# Reading the interface between a minibinder and F-box/LRR-repeat protein 15

The starting design is a helical, 85-residue minibinder that lays its second and third helices across strands and loops of F-box/LRR-repeat protein 15 from Panagrolaimomorpha.

Target: MIHSACASRNHSTVSAPELLARIGCEDFKVIDLSELNLYNLPDVILDKSDKIEHLILDENNLTEEFLEDACFPNLKSLSLNSNNIKNIRVLLQFISWKCPKLEFLSLIGNSGWPHPILCNNAKLYQNCVKTVCKFLPKLHFVDSIPTPNFQNSSCHLSECRIA

Starting binder: MTEEQKKESKEFIAQYKEAIKELKELLAAADDDTDEDDDSLLKKVKDTAEKVLKTLQDGHYTPVIAADADALLRFIYKIIEAIRQ

Binder helix 2 follows the loops carrying target I117, N120, F141 and I145. Helix 3 crosses the strands bearing target V30, I56 and F104.

All structures and binding changes here are computed predictions, not laboratory observations. Each variant is built on and compared with the best design so far, called the template.

## K44R+T62N+F75I

Problem: Binder K44 in helix 2 hydrogen-bonds to target N120, loop residue T62 grazes target H54 and S77, and F75 in helix 3 rests on target I117. What is the expected effect of K44R+T62N+F75I?

Solution: It is expected to enhance binding greatly, and becomes the template. R44 lies against target P116 and N120 and hydrogen-bonds to the P116 backbone, N62 bonds to target S77, and I75 meets target I117 and L118. The loop may be held more snugly, but no single mutation can take the credit.

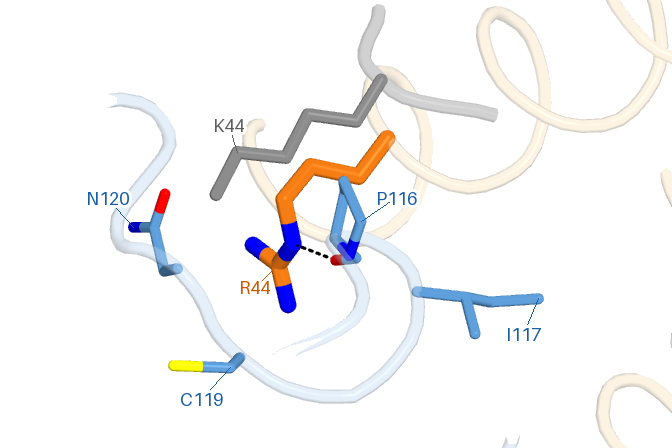
K44R beside target P116, I117, C119 and N120, with the old side chain gray, the new one orange and target residues blue. The close-ups each come from a single predicted structure, whose polar contacts are dashed; only those that persist from model to model count as bonds in the text.

## P63T

Problem: Binder P63 opens helix 3 against target V30 and H54. Does P63T enhance binding?

Solution: No, predicted binding falls sharply. Threonine keeps target V30 but loses H54, and helix 2 loses packing against target S144. Proline's rigid ring probably both fills this spot and sets the start of the helix.

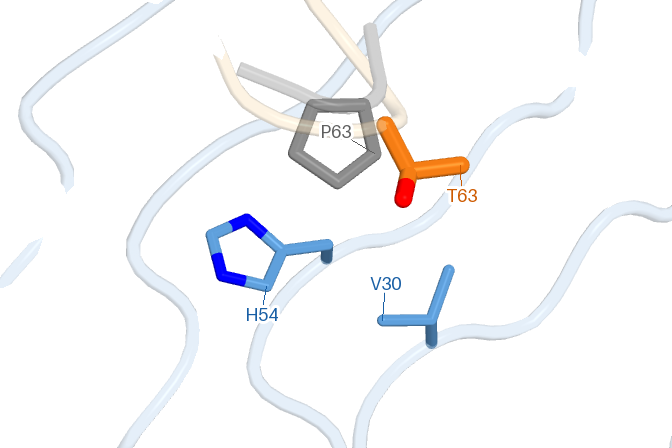
P63T with target V30 and H54.

## T48M+D68N+L72W

Problem: Binder T48 in helix 2 touches target H115. In helix 3, D68 hydrogen-bonds to target N81, S106 and S144, while L72 contacts target I108 and I117. How would you characterise T48M+D68N+L72W?

Solution: Modelled binding is severely impaired. M48 and W72 both reach target P116, but N68 loses the bond to target N81, and R44 lets go of target P116. The added bulk may displace better contacts, though the three effects cannot be separated.

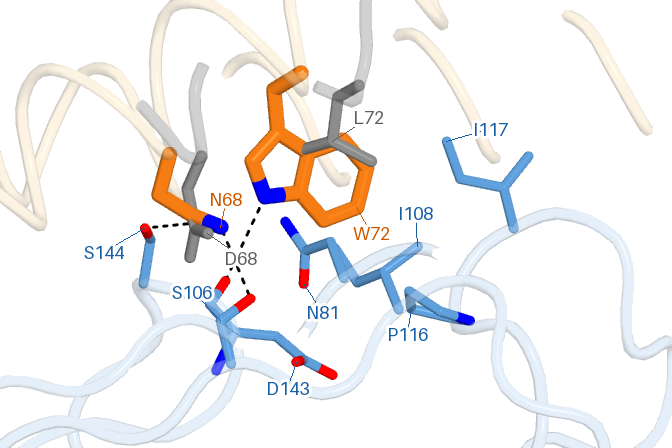
D68N and L72W among target N81, S106, I108, P116 and S144.

## D68S

Problem: Besides making its hydrogen bonds, binder D68 leans on target F104. What does D68S mean for target engagement?

Solution: Engagement is predicted to be far weaker, and no reliable pose emerges. Serine is plausibly too short to bridge target N81, S106 and S144 as a carboxylate can.

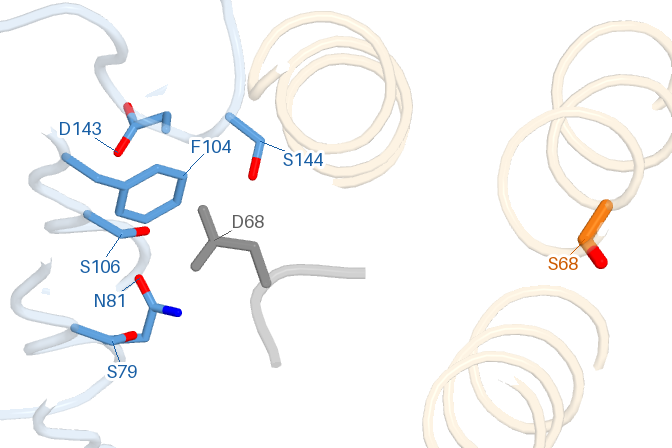
D68S laid onto the earlier pose, near target N81, F104, S106 and S144.

## E81N

Problem: Binder E81, late in helix 3, has no lasting target contact. Does E81N bind better or worse than the template?

Solution: Better, by prediction, so it is carried forward. The asparagine also stays clear of the target. Binder V64 gains target L78 while helix 2 sheds some packing, which does not readily explain the gain.

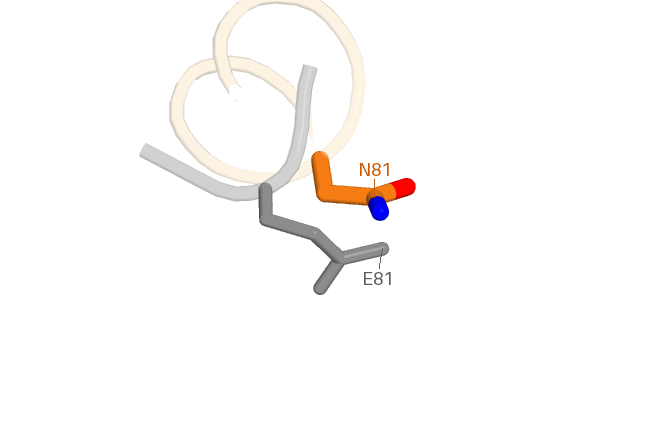
E81N, with the old binder laid onto the new pose and no target residue close enough to draw.

## I65L

Problem: Binder I65 in helix 3 sits against target F104. If I65L were made, would binding suffer?

Solution: No, it is expected to hold steady, and the template stays. Leucine also meets target F104, suggesting that either aliphatic shape suits the ring.

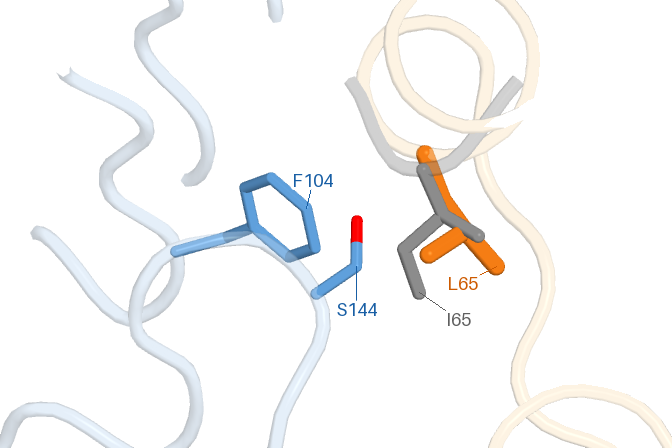
I65L with target F104 and S144.

## V45A

Problem: Binder V45 in helix 2 contacts target I117. What should we expect from V45A?

Solution: Computed binding improves, and the mutation joins the template. Alanine only brushes target I117, but binder T48 and I79 now settle against that residue. A smaller side chain may let its neighbours close in.

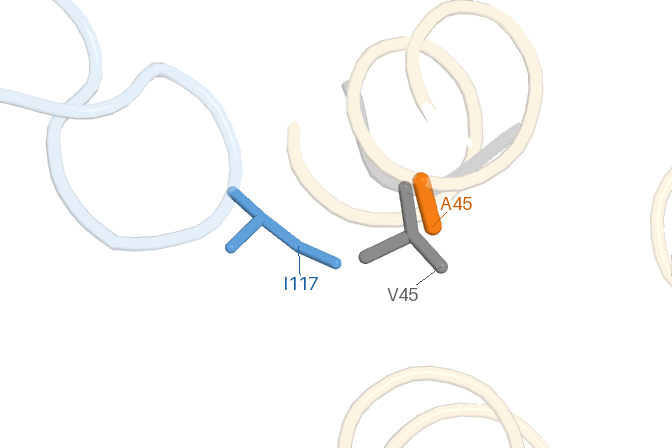
V45A beside target I117.

## K24E+A71L+L72I

Problem: Binder K24 in helix 1 and A71 in helix 3 lack stable target contacts, whereas L72 spans target I108 and I117. Does K24E+A71L+L72I enhance binding?

Solution: No, predicted binding is about the same. L71 reaches target N81 and I108, while I72 and I79 lose target I117. Gain and loss may cancel.

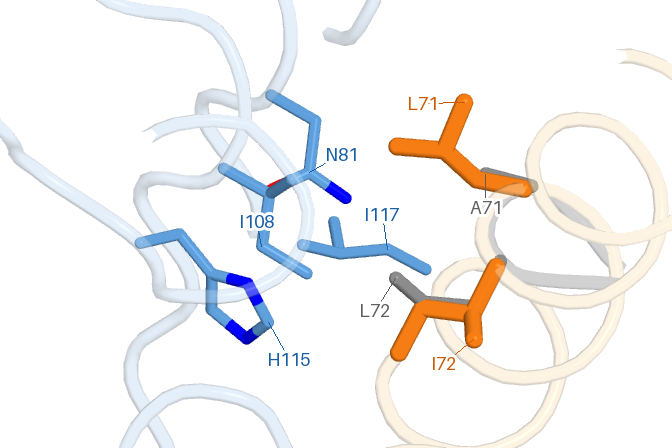
A71L and L72I with target N81, I108, H115 and I117.

## K24E+H60Y+A66G

Problem: Binder H60, in the loop before helix 3, rests on target F141, while K24 and helix 3's A66 have no regular target partner. What is the outcome of K24E+H60Y+A66G?

Solution: Modelled binding is greatly impaired. The pose shifts, and both Y60 and T55 lose target F141. Tyrosine may fit poorly, or glycine may loosen the helix.

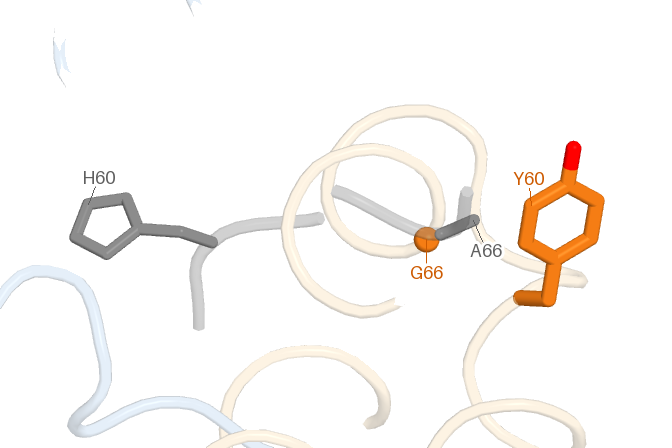
H60Y and A66G, with the old binder laid onto the new pose and no target residue in range.

## V52L

Problem: Binder V52 in helix 2 skims target I145. What follows for engagement from V52L?

Solution: Essentially no change is predicted. Leucine only grazes target S144 and I145, so its extra length apparently adds little.

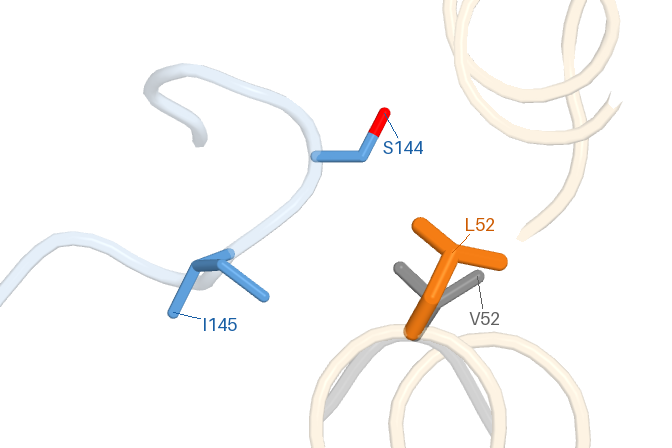
V52L near target S144 and I145.

## K24E

Problem: Binder K24 lies away from the interface. Is K24E alone better or worse than the template?

Solution: Neither, as computed binding is about the same. Glutamate finds no partner either, which points to H60Y, A66G or both as the cause of the earlier drop.

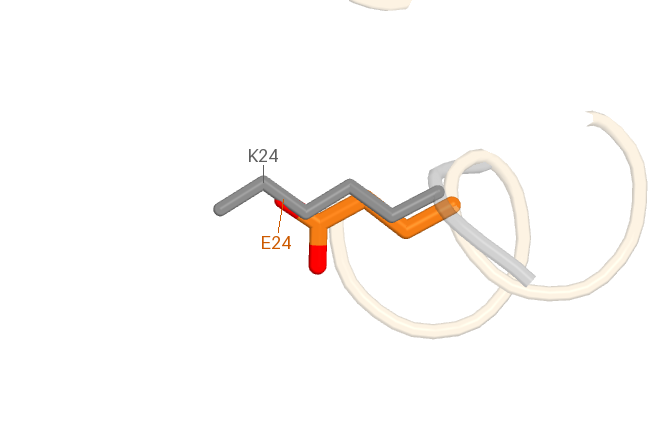
K24E, with no target residue near enough to show.

## A71L

Problem: Binder A71 has no persistent target contact. Would binding suffer with A71L alone?

Solution: No, it is predicted to hold steady. Leucine meets target N81 and I108, a reminder that extra contact need not bring a benefit.

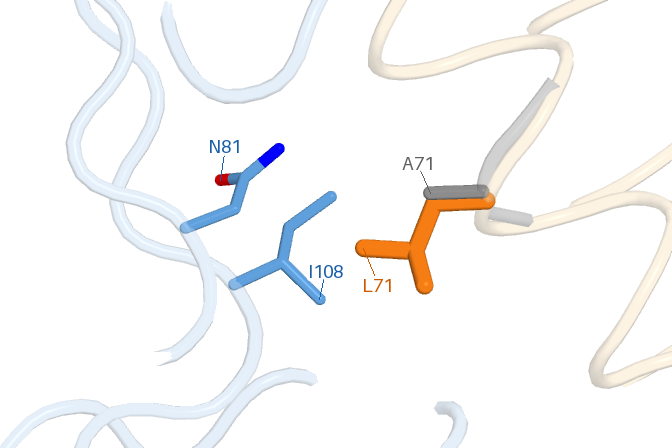
A71L with target N81 and I108.

## V64Y+I65K+D68T

Problem: In helix 3, binder V64 nestles among target I56, S77, L78 and S79, I65 touches target F104, and D68 holds its polar network. What is the expected effect of V64Y+I65K+D68T?

Solution: It is expected to diminish binding greatly. In a shifted pose, Y64 moves to target F104 and F141, K65 leaves target F104, and T68 trades the network for a bond to the target D143 backbone. A new salt bridge from binder R74 to target E35 evidently cannot compensate.

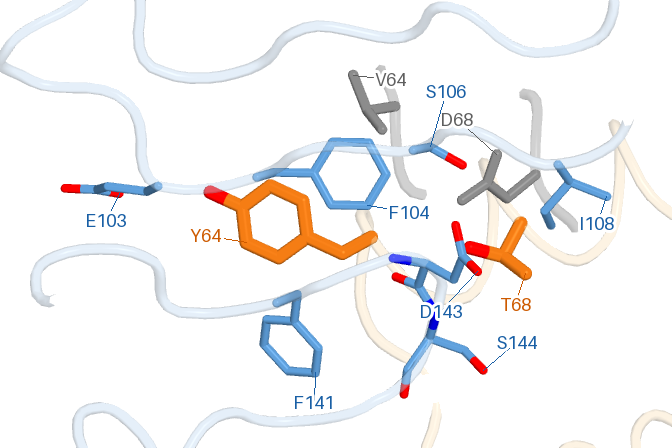
V64Y and D68T among target F104, F141, D143 and S144.

## N62W+A67V+D68Y

Problem: Binder N62 now lies against target F104, A67 in helix 3 touches target I56, and D68 bonds to target N81, S106 and S144. Does N62W+A67V+D68Y enhance binding?

Solution: No, predicted binding is much reduced. The binder docks differently, with W62 on target L157 and C160, V67 on target V30 and I56, and Y68 bonded to the backbone of target L105 and D143. The larger side chains probably cannot fit the original arrangement.

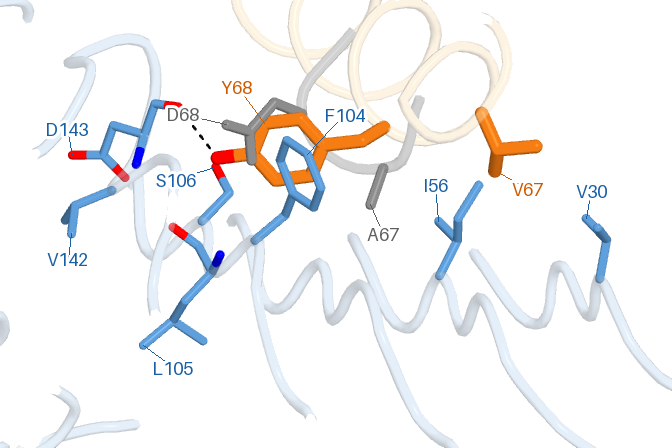
A67V and D68Y near target V30, I56, L105 and D143, with the old binder laid onto the new pose.

## L72I

Problem: Binder L72 bridges target I108 and I117. How would you describe the outcome of L72I alone?

Solution: Computed binding is impaired. Isoleucine keeps only target I108, and binder I79 also loses target I117. Branching nearer the backbone seems to cost reach, which A71L may have offset in the earlier combination.

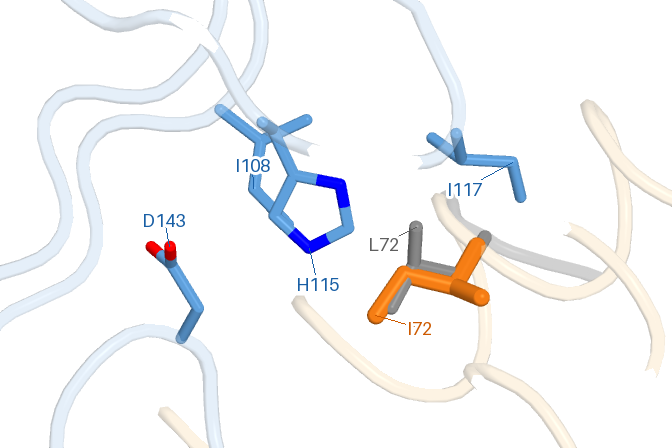
L72I with target I108, H115, I117 and D143.

## L72A

Problem: Take the same leucine between target I108 and I117. What is the consequence of L72A for engagement?

Solution: Weaker engagement is predicted. Alanine scarcely reaches either isoleucine, and binder D68 loses its bonds to target N81 and the S144 backbone. Leucine's packing may help position the polar network.

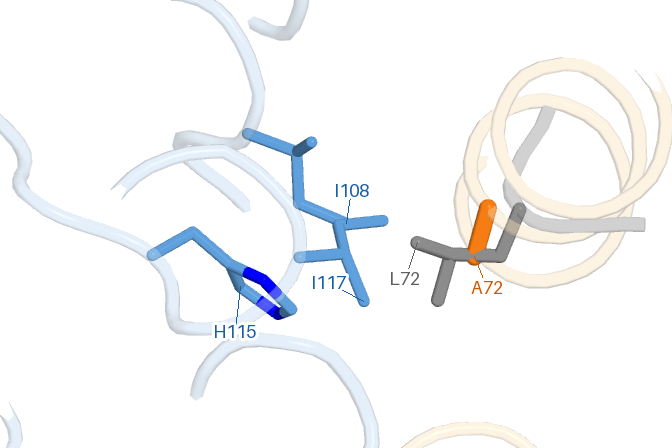
L72A with target I108, H115 and I117.

## I79V

Problem: Binder I79, late in helix 3, touches target I117. Does I79V bind better or worse?

Solution: Neither, by prediction. Both V79 and L72 lose target I117, so these contacts alone do not account for the results at position 72.

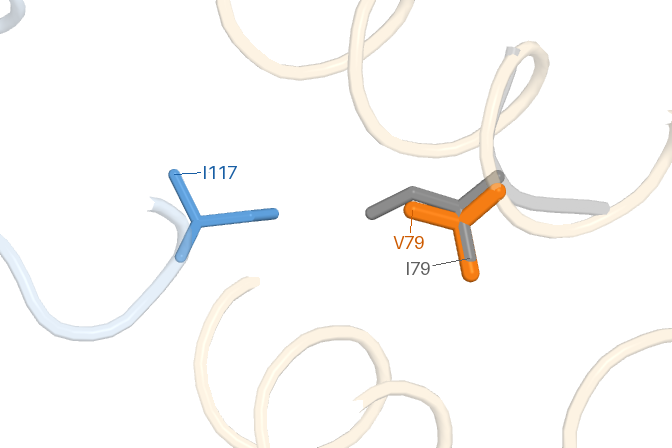
I79V beside target I117.

## T48A+H60Y+N62I

Problem: Binder T48, H60 and N62 contact target I117, F141 and F104, respectively. Would binding suffer with T48A+H60Y+N62I?

Solution: Yes, modelled binding suffers badly. A48 leaves target I117, although Y60 reaches target F141, F150 and L157, and I62 keeps target F104. Both variants containing H60Y fare poorly, but neither isolates it.

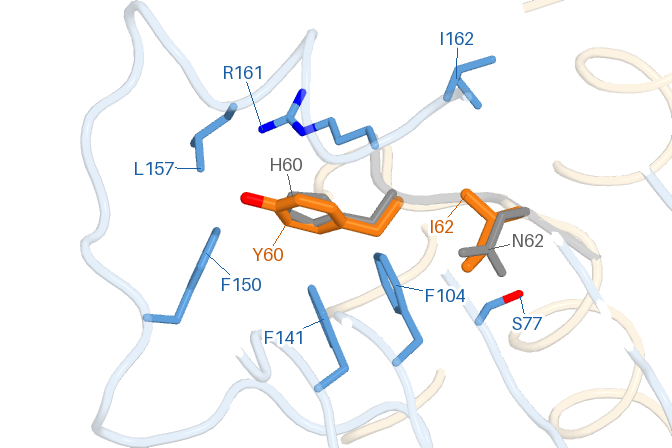
H60Y and N62I among target F104, F141, F150 and L157.

## What this target wants

The best design carries K44R+V45A+T62N+F75I+E81N. It is predicted to bind far better than the start, with a confidently modelled interface.

Final binder: MTEEQKKESKEFIAQYKEAIKELKELLAAADDDTDEDDDSLLKRAKDTAEKVLKTLQDGHYNPVIAADADALLRIIYKIINAIRQ

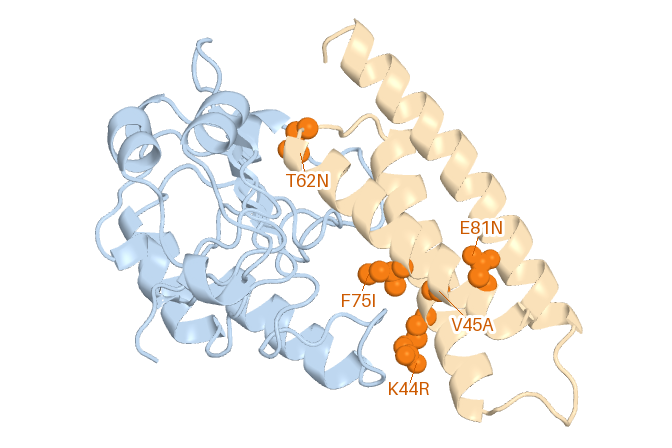
The whole final complex, with the target pale blue, the binder pale orange and side chains that differ from the start as orange spheres.

The predictions favor proline at binder position 63 against target V30 and H54, aspartate at 68 bonding to target N81, S106 and S144, and leucine at 72 between target I108 and I117. They also favor a small alanine at 45, where binder T48, I75, I76 and I79 gather around target I117. Binder R44, N62 and I75 are supported as a group, and asparagine at 81 helps for no evident contact reason.

Position 65 accepts isoleucine or leucine, and the mutations tried alone at 24, 52, 71 and 79 matter little. The predictions disfavor threonine at 63, serine at 68, and isoleucine or alanine at 72. On the weaker evidence of combined mutations, they also favor keeping H60 and avoiding large aromatics at 62, 64, 68 and 72.